Client: My target is a bacterial ketohydroxyglutarate aldolase, possibly just one domain of it: MEQIIVTIDEQHLADIQTVANNLQFLGMTVDNILSVSGIITGSAPRSLIPSLKAVPGVLDVEEDKEMRAI

My starting design is this nanobody: QVQLVESVGGLVQPGDSLRLSCAASGPTSSIFAMAWFRQVPGKEREFVSHILWDGITGYADSVEGRFTISRDSAKRTVYLQMNTLAPEDTAAYYCAAPYRLSKDPDSPKYGQSWGQGTLVTVSS

A model of the two together, with the target as the first chain:
């Protein structure tokens, strides 16, 4: 499990809840949805990151290894 | 509405294999992925595996290396090959299709769709 940060493209900000639901559908655990900034945070196995990047409305997926150290 | 029909599950012994299928019907164009989930009574439903429209696959850590998801491109059928089954794999298995997200307001809108569930029992 990796701590991850998902950035939503500007055209899909109004649909951020649907994007979050689809990320969960692909196996992400969603912790926070920051709708103003277009950020979804949570965790997933590293092997799923390529799939998460392909979800409609996702601009990018980044690992945050410092967040895991806690 | 997209309809999903799962194959019959089964009762198997530890170490056995079983293959599930899920036939999708109705307005299935533009579905970006299909997935399998499972639920043990008294526990939350958990992700098992997914396959994207372009063929990218993903697996939960608990099944990676033992389960394989695939799709028949000539038909709207997704398969889950479950090898090396253990009692911990006993659950109701569901296939699912995601919420549709579309830029085109004229495109059909579909909520998340679920199959009826099929029981897989691995004896202990």
């Amino acid at each position: 499990m990796e701590q991850i940060i998902v950035t939503i493209d500007e055209q899909h900000l109004a649909d951020i809840q649907t994007v979050a639901n689809n990320l969960q559908f692909l196996g992400m655990t969603v912790d926070n949805i920051l709708s103003v900034s277009g950020i979804i945070t949570g965790s997933a196995p590293r092997s799923l990151i390529p799939s998460l990047k392909a979800v409609p409305g996702v601009l990018d997926v980044e690992e945050d290894k410092e967040m895991r150290a806690i | 509405q997209v309809q999903l029909v799962e194959s019959v599950g089964g009762l198997v012994q530890p170490g056995d294999s079983l293959r599930l299928s899920c036939a999708a019907s109705g307005p299935t164009s533009s579905i970006f992925a299909m997935a399998w989930f499972r639920q043990v009574p008294g526990k939350e439903r958990e992700f098992v595996s997914h396959i994207l429209w372009d063929g990218i696959t993903g697996y939960a850590d608990s099944v990676e290396g033992r389960f394989t998801i695939s799709r028949d491109s000539a038909k709207r059928t997704v398969y889950l090959q479950m090898n090396t089954l253990a009692p911990e794999d006993t659950a109701a298995y569901y296939c699912a299709a995601p919420y549709r997200l579309s830029k085109d307001p004229d495109s059909p809108k579909y909520g998340q769709s679920w199959g009826q569930g099929t029981l897989v029992t691995v004896s202990s």

How does it sit?

Consultant: Every structure and binding outcome I describe is computed, not measured. Numbering runs sequentially along each chain, without an antibody scheme. The binder's Ala35, Phe37, Ala96 and Pro98 surround the target's Phe25, while binder Phe47, His50 and Leu52 meet Leu26. In CDR1, Phe32 lies against target Asn22, Leu26, Val55 and Pro56, and CDR3 extends toward target His12, Asp15 and Thr18.

Client: I need a binder at least as good as the incumbent, the best design so far. In CDR3, Ala97 only grazes target Phe25. Does Ala97→Phe clear that bar?

Consultant: No, it is predicted to fall short. The new ring still only grazes Phe25, and the contacts don't explain the decline.

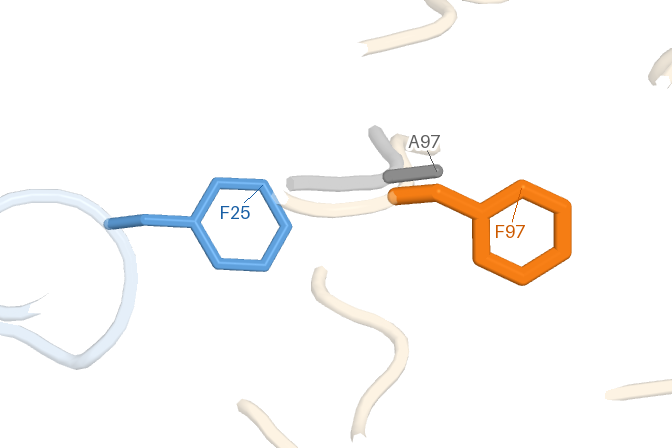
Ala97→Phe beside target Phe25, with the old side chain gray, the new one orange and the target's residues blue. Only one of the repeated predictions is pictured each time, with dashes for its possible hydrogen bonds; some don't hold up in repeat predictions, and the text doesn't count them.

Client: Its neighbor Pro98 rests against target Phe25. Estimate whether Pro98→Ala improves, impairs or maintains binding.

Consultant: It likely improves it, by prediction, and this mutant becomes the incumbent. Alanine keeps the Phe25 contact. Binder Ala33 now reaches Phe25 too, and Tyr110 meets target Thr18, although Tyr99 loses its contact with Asn21 and its backbone hydrogen bond to Asn22. Removing proline's backbone constraint may let CDR3 settle differently.

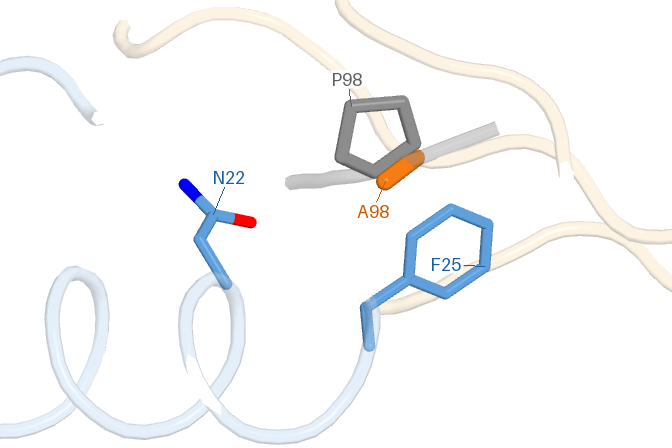
Pro98→Ala with target Asn22 and Phe25.

Client: Ala35 in CDR1 also lies against target Phe25. Would Ala35→Ser hurt the binder's grip?

Consultant: Yes, predicted binding weakens greatly, even though serine hydrogen-bonds to the Phe25 backbone and CDR3 gains contacts with target His12 and Pro56. Binder Phe32 loses Val55, Ile56 loses Ser51, and Leu101 loses Thr18. I infer that a hydroxyl suits this nonpolar spot poorly, since it must shed water to enter.

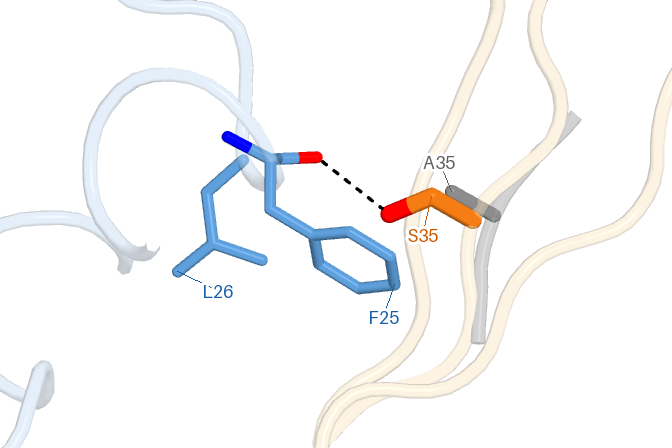
Ala35→Ser with target Phe25 and Leu26.

Client: In the incumbent, Phe32 touches target Asn22, Val55 and Pro56. Does Phe32→Ile reduce affinity?

Consultant: Yes, predicted affinity drops sharply, and no reliable binding pose emerges. Isoleucine is hydrophobic too, but shorter and branched, so the reach and flat face of the ring may be what matter.

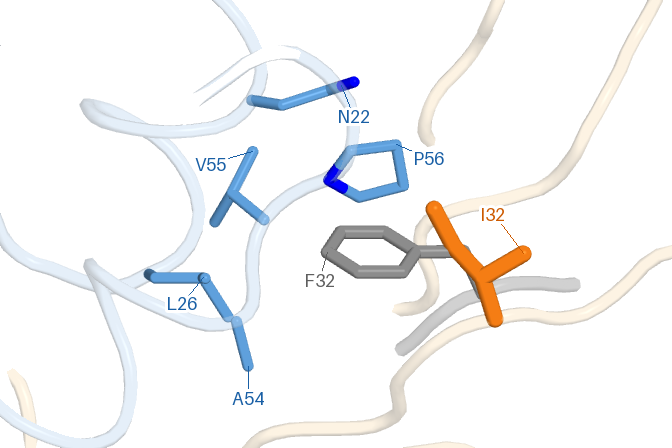
Phe32→Ile with target Asn22, Leu26, Ala54, Val55 and Pro56.

Client: In CDR2, Asp54 has no consistent contact, Ile56 leans on target Ser51, and Gly58 brushes Leu48. Does a mutant with Asp54→Asn, Ile56→Arg and Gly58→Ala at least match the incumbent?

Consultant: No, it is predicted to fall far short, and the model cannot place it with confidence. With these edits made together, I can't blame any one of them.

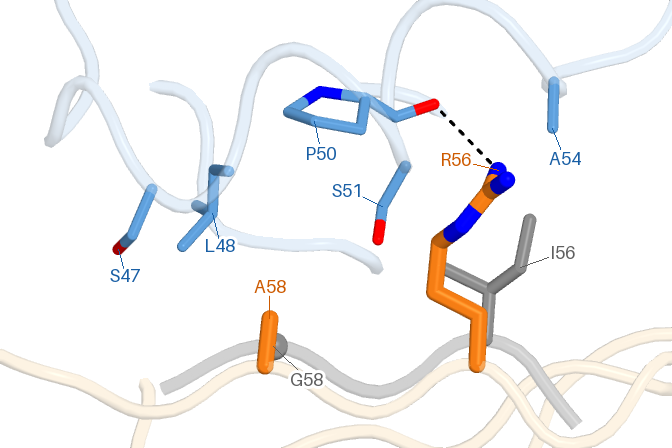
Ile56→Arg and Gly58→Ala with target Ser47, Leu48, Pro50, Ser51 and Ala54.

Client: Leu52, also in CDR2, sits against target Leu26 and Ser51. What is your estimate for Leu52→Ile?

Consultant: It likely maintains predicted binding, and the incumbent stays. Isoleucine keeps Leu26 but gives up Ser51, suggesting that a similarly sized aliphatic group against Leu26 is enough.

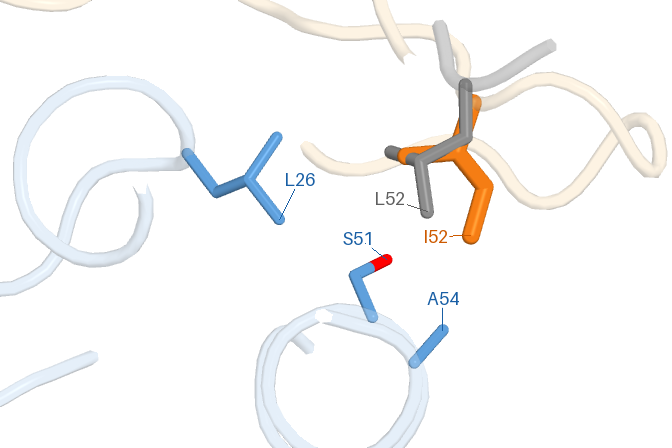
Leu52→Ile with target Leu26, Ser51 and Ala54.

Client: Take Ile56 on target Ser51 and Gly58 near Leu48 again, plus Tyr99, which now only skims Asn22. Would Ile56→Phe, Gly58→Glu and Tyr99→His together hurt the grip?

Consultant: Yes, predicted binding is much weaker, with no dependable pose. Both mutants that replace Gly58 have fared this way, which makes that position a suspect without isolating it.

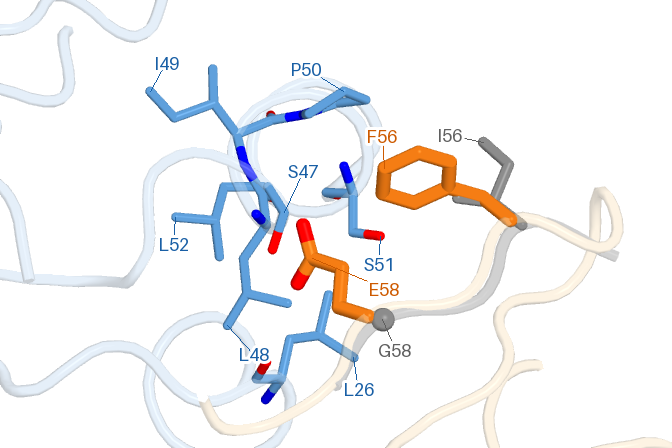
Gly58→Glu and Ile56→Phe laid onto the incumbent's pose, with target Leu26 and Ser47 through Leu52.

Client: Back to Leu52, against target Leu26 and Ser51. Does Leu52→Phe reduce affinity?

Consultant: Yes, heavily, in the prediction. The ring keeps both contacts and adds target Ala54 and Val55, and other binder residues gain contacts with Leu26 and Leu48. But binder Phe32 loses Asn22 and Val55, and Ala33 loses Phe25. The larger side chain may gain its contacts by displacing CDR1.

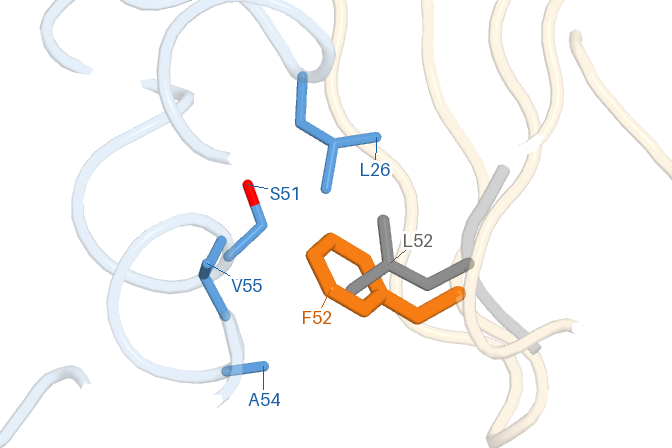
Leu52→Phe with target Leu26, Ser51, Ala54 and Val55.

Client: Ala96, at the base of CDR3, touches target Phe25. Does Ala96→Tyr keep up with the incumbent?

Consultant: No, it is predicted to lag far behind, without a convincing pose. Alanine's small size probably leaves room for Phe25, and tyrosine would compete for that space.

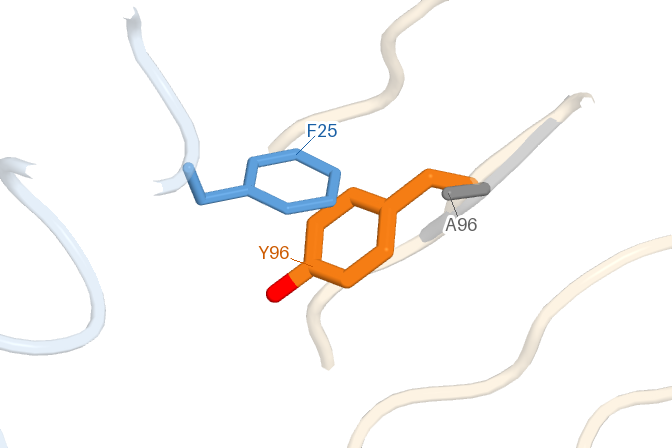
Ala96→Tyr laid onto the incumbent's pose, with target Phe25.

Client: His50 in CDR2 packs against target Leu26 and Ser51, and hydrogen-bonds to both Ser51 and the Leu26 backbone. Does His50→Gln improve, impair or maintain binding?

Consultant: It likely impairs it severely, as the prediction no longer settles on a pose. Glutamine can also donate and accept hydrogen bonds, but its flexible chain may not reproduce the geometry and packing of histidine's ring.

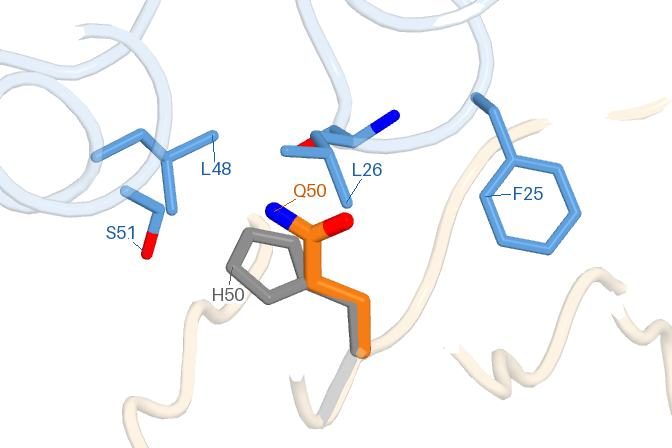
His50→Gln laid onto the incumbent's pose, with target Phe25, Leu26, Leu48 and Ser51.

Client: Gly58 makes only glancing contact with target Leu48. Would Gly58→Asp alone hurt the grip?

Consultant: Yes, the predicted loss is large, and no trustworthy pose remains. So replacing this glycine can be damaging by itself. Since the alanine and glutamate mutants fare likewise, I suspect a lack of room or a backbone shape that needs glycine, more than charge alone.

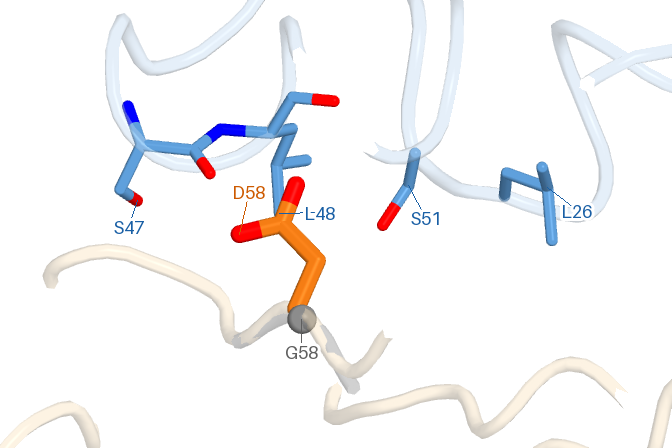
Gly58→Asp laid onto the incumbent's pose, with target Leu26, Ser47, Leu48 and Ser51.

Client: Return to His50 and its hydrogen bonds to target Leu26 and Ser51. Does His50→Ser reduce affinity?

Consultant: Yes, predicted affinity falls, though less than with glutamine. Serine hardly reaches either residue and loses the hydrogen bonds. Nearby binder residues pick up target Leu48, Pro50 and Ala54, while Phe32 loses Val55 and Leu101 loses Thr18. Serine seems small enough to fit but too short to do histidine's job.

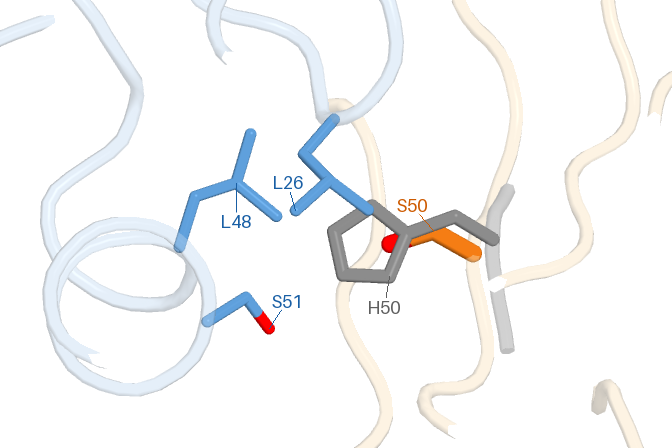
His50→Ser with target Leu26, Leu48 and Ser51.

Client: Phe32 touches target Asn22, Val55 and Pro56, His50 bridges Leu26 and Ser51, and Tyr59 in CDR2 skims Leu48. Do Phe32→Leu, His50→Tyr and Tyr59→Leu together meet the incumbent's standard?

Consultant: No, the mutant is predicted to miss it widely and has no credible pose. Positions 32 and 50 are each sensitive alone, so either could be responsible, and this says little about position 59.

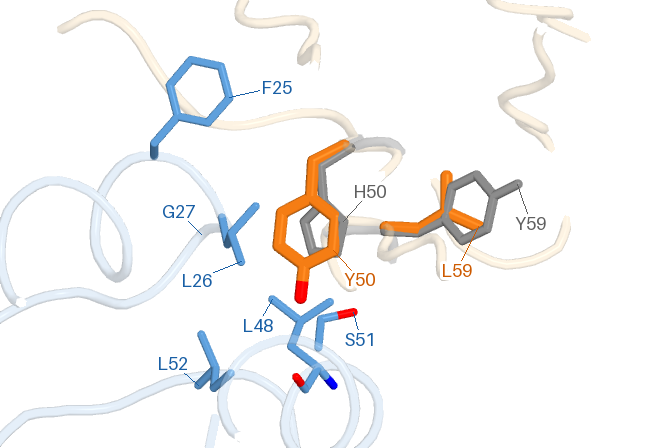
His50→Tyr and Tyr59→Leu laid onto the incumbent's pose, with target Phe25, Leu26, Gly27, Leu48, Ser51 and Leu52.

Client: Tyr59, Ala97 and Tyr99 lightly touch target Leu48, Phe25 and Asn22, respectively. What do you estimate for Tyr59→Trp, Ala97→Trp and Tyr99→Ser combined?

Consultant: Predicted binding likely holds level, so the incumbent stays. Trp59 rests on target Ser47 and forms a backbone hydrogen bond with it, Trp97 only grazes Phe25, and Ser99 has no lasting contact. Elsewhere the binder gains contacts with His12, Leu26 and Leu48 and loses some with Thr18 and Asn22. These may cancel out. Tolerance of tryptophan here also cautions against blaming bulk alone for the Ala97→Phe result.

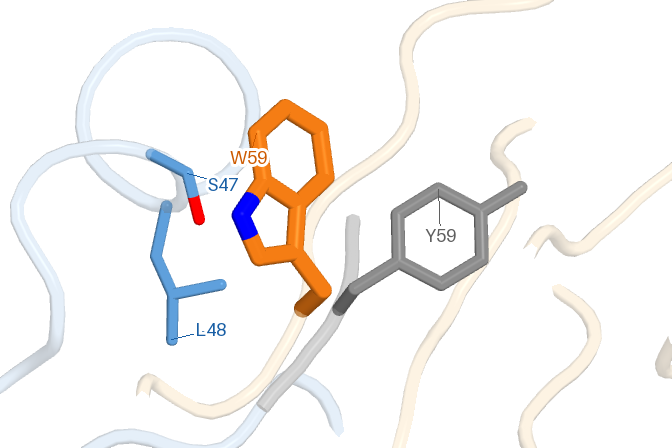
Tyr59→Trp with target Ser47 and Leu48.

Client: Ile56 contacts target Ser51, Ala98 contacts Phe25, and Tyr99 skims Asn22. Would Ile56→Arg, Ala98→Leu and Tyr99→Val hurt the grip?

Consultant: No, they are predicted to improve it, making this mutant the incumbent. Arg56 lies against target Pro50 and hydrogen-bonds to its backbone, Leu98 spans Asn22 and Phe25, and Val99 makes no regular contact. Binder Phe47 gains Leu48 and Tyr110 gains Asn22, while Phe32 loses Asn22 and Val55, and Ala33 loses Phe25. Arginine's reach and leucine's larger nonpolar surface may both help, but neither is isolated. Arginine at 56 is evidently tolerable, so the earlier mutant containing it more likely suffers from its other edits.

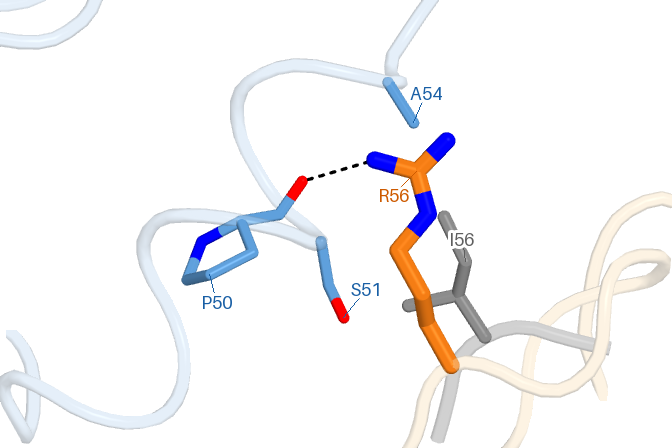
Ile56→Arg with target Pro50, Ser51 and Ala54.

Client: Phe32 now rests only on target Pro56. Does Phe32→Ser reduce affinity?

Consultant: Yes, predicted affinity is far lower. Serine makes no sustained contact with the target. As with isoleucine, the loss points to a need for the aromatic ring, which may cover Pro56 or help shape CDR1.

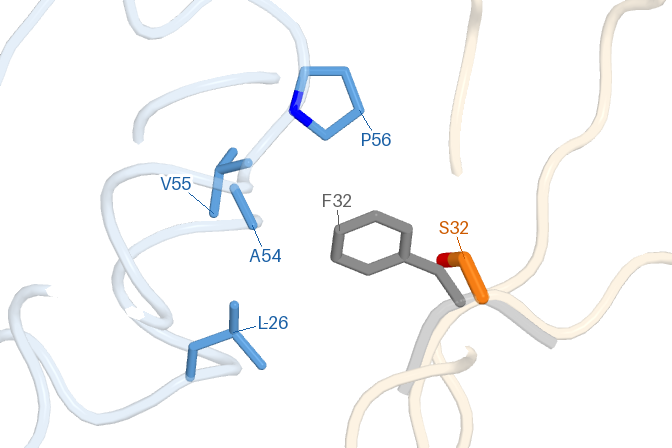
Phe32→Ser with target Leu26, Ala54, Val55 and Pro56.

Client: Ala96 still touches target Phe25. Is Ala96→Trp at least as good as the incumbent?

Consultant: No, it is predicted to be far worse, and its placement on the target is unresolved. Like tyrosine, tryptophan probably fills the space that Phe25 needs.

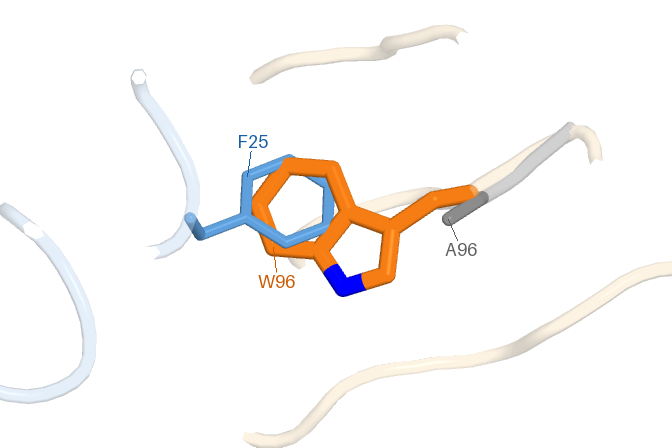
Ala96→Trp laid onto the incumbent's pose, with target Phe25.

Client: Tyr110 in CDR3 lies against target Thr18 and Asn22. Estimate whether Tyr110→Met improves, impairs or maintains binding.

Consultant: It likely improves predicted binding, and this mutant takes over as the incumbent. Methionine keeps Asn22 and trades Thr18 for Pro56. Binder Pro108 now meets target His12 and Val19, and Asp106 forms a backbone hydrogen bond with His12. A slimmer, flexible side chain may let this stretch of CDR3 lie closer.

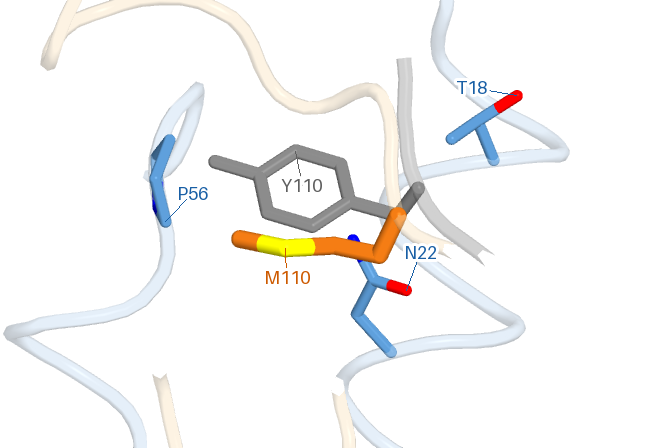
Tyr110→Met with target Thr18, Asn22 and Pro56.

Client: Which design is best overall?

Consultant: That last mutant, predicted to bind far better than the start, with a confidently modelled interface. It carries Ile56→Arg, Pro98→Leu by way of alanine, Tyr99→Val and Tyr110→Met: QVQLVESVGGLVQPGDSLRLSCAASGPTSSIFAMAWFRQVPGKEREFVSHILWDGRTGYADSVEGRFTISRDSAKRTVYLQMNTLAPEDTAAYYCAALVRLSKDPDSPKMGQSWGQGTLVTVSS

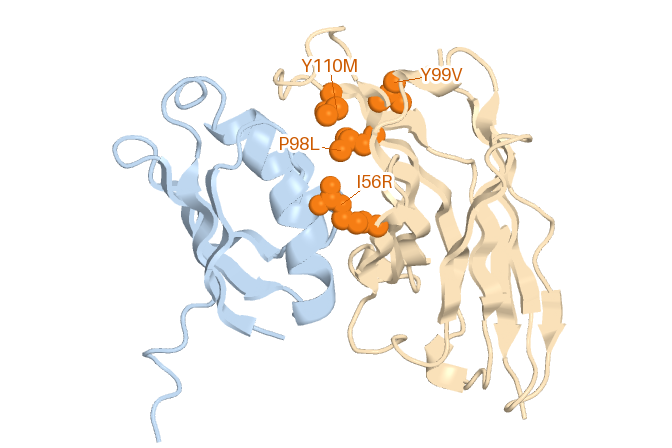
The whole final complex, with the target pale blue, the binder pale orange and the side chains that differ from the start as orange spheres.

Client: So what does this target want from a binder?

Consultant: The predictions favor a nonpolar pocket for the target's helical Phe25, with small alanines at binder positions 35 and 96, flanked by Phe37 and Leu98. Around target Leu26 and Ser51, they favor histidine at 50 for packing and hydrogen bonds, and leucine or isoleucine at 52. They also favor phenylalanine at 32, facing target Pro56, and glycine at 58.

At the edges, they favor methionine over tyrosine at 110, in a CDR3 that reaches target His12 and forms a salt bridge from Lys109 to Asp15. Arg56 fits against target Pro50, though its benefit, like that of Leu98 and Val99, is seen only in combination.

They disfavor serine at 35, aromatic bulk at 52 or 96, phenylalanine at 97, and the replacements tried at 32, 50 and 58. An extra contact or hydrogen bond is no guarantee of better predicted binding, especially when the neighboring residues lose theirs.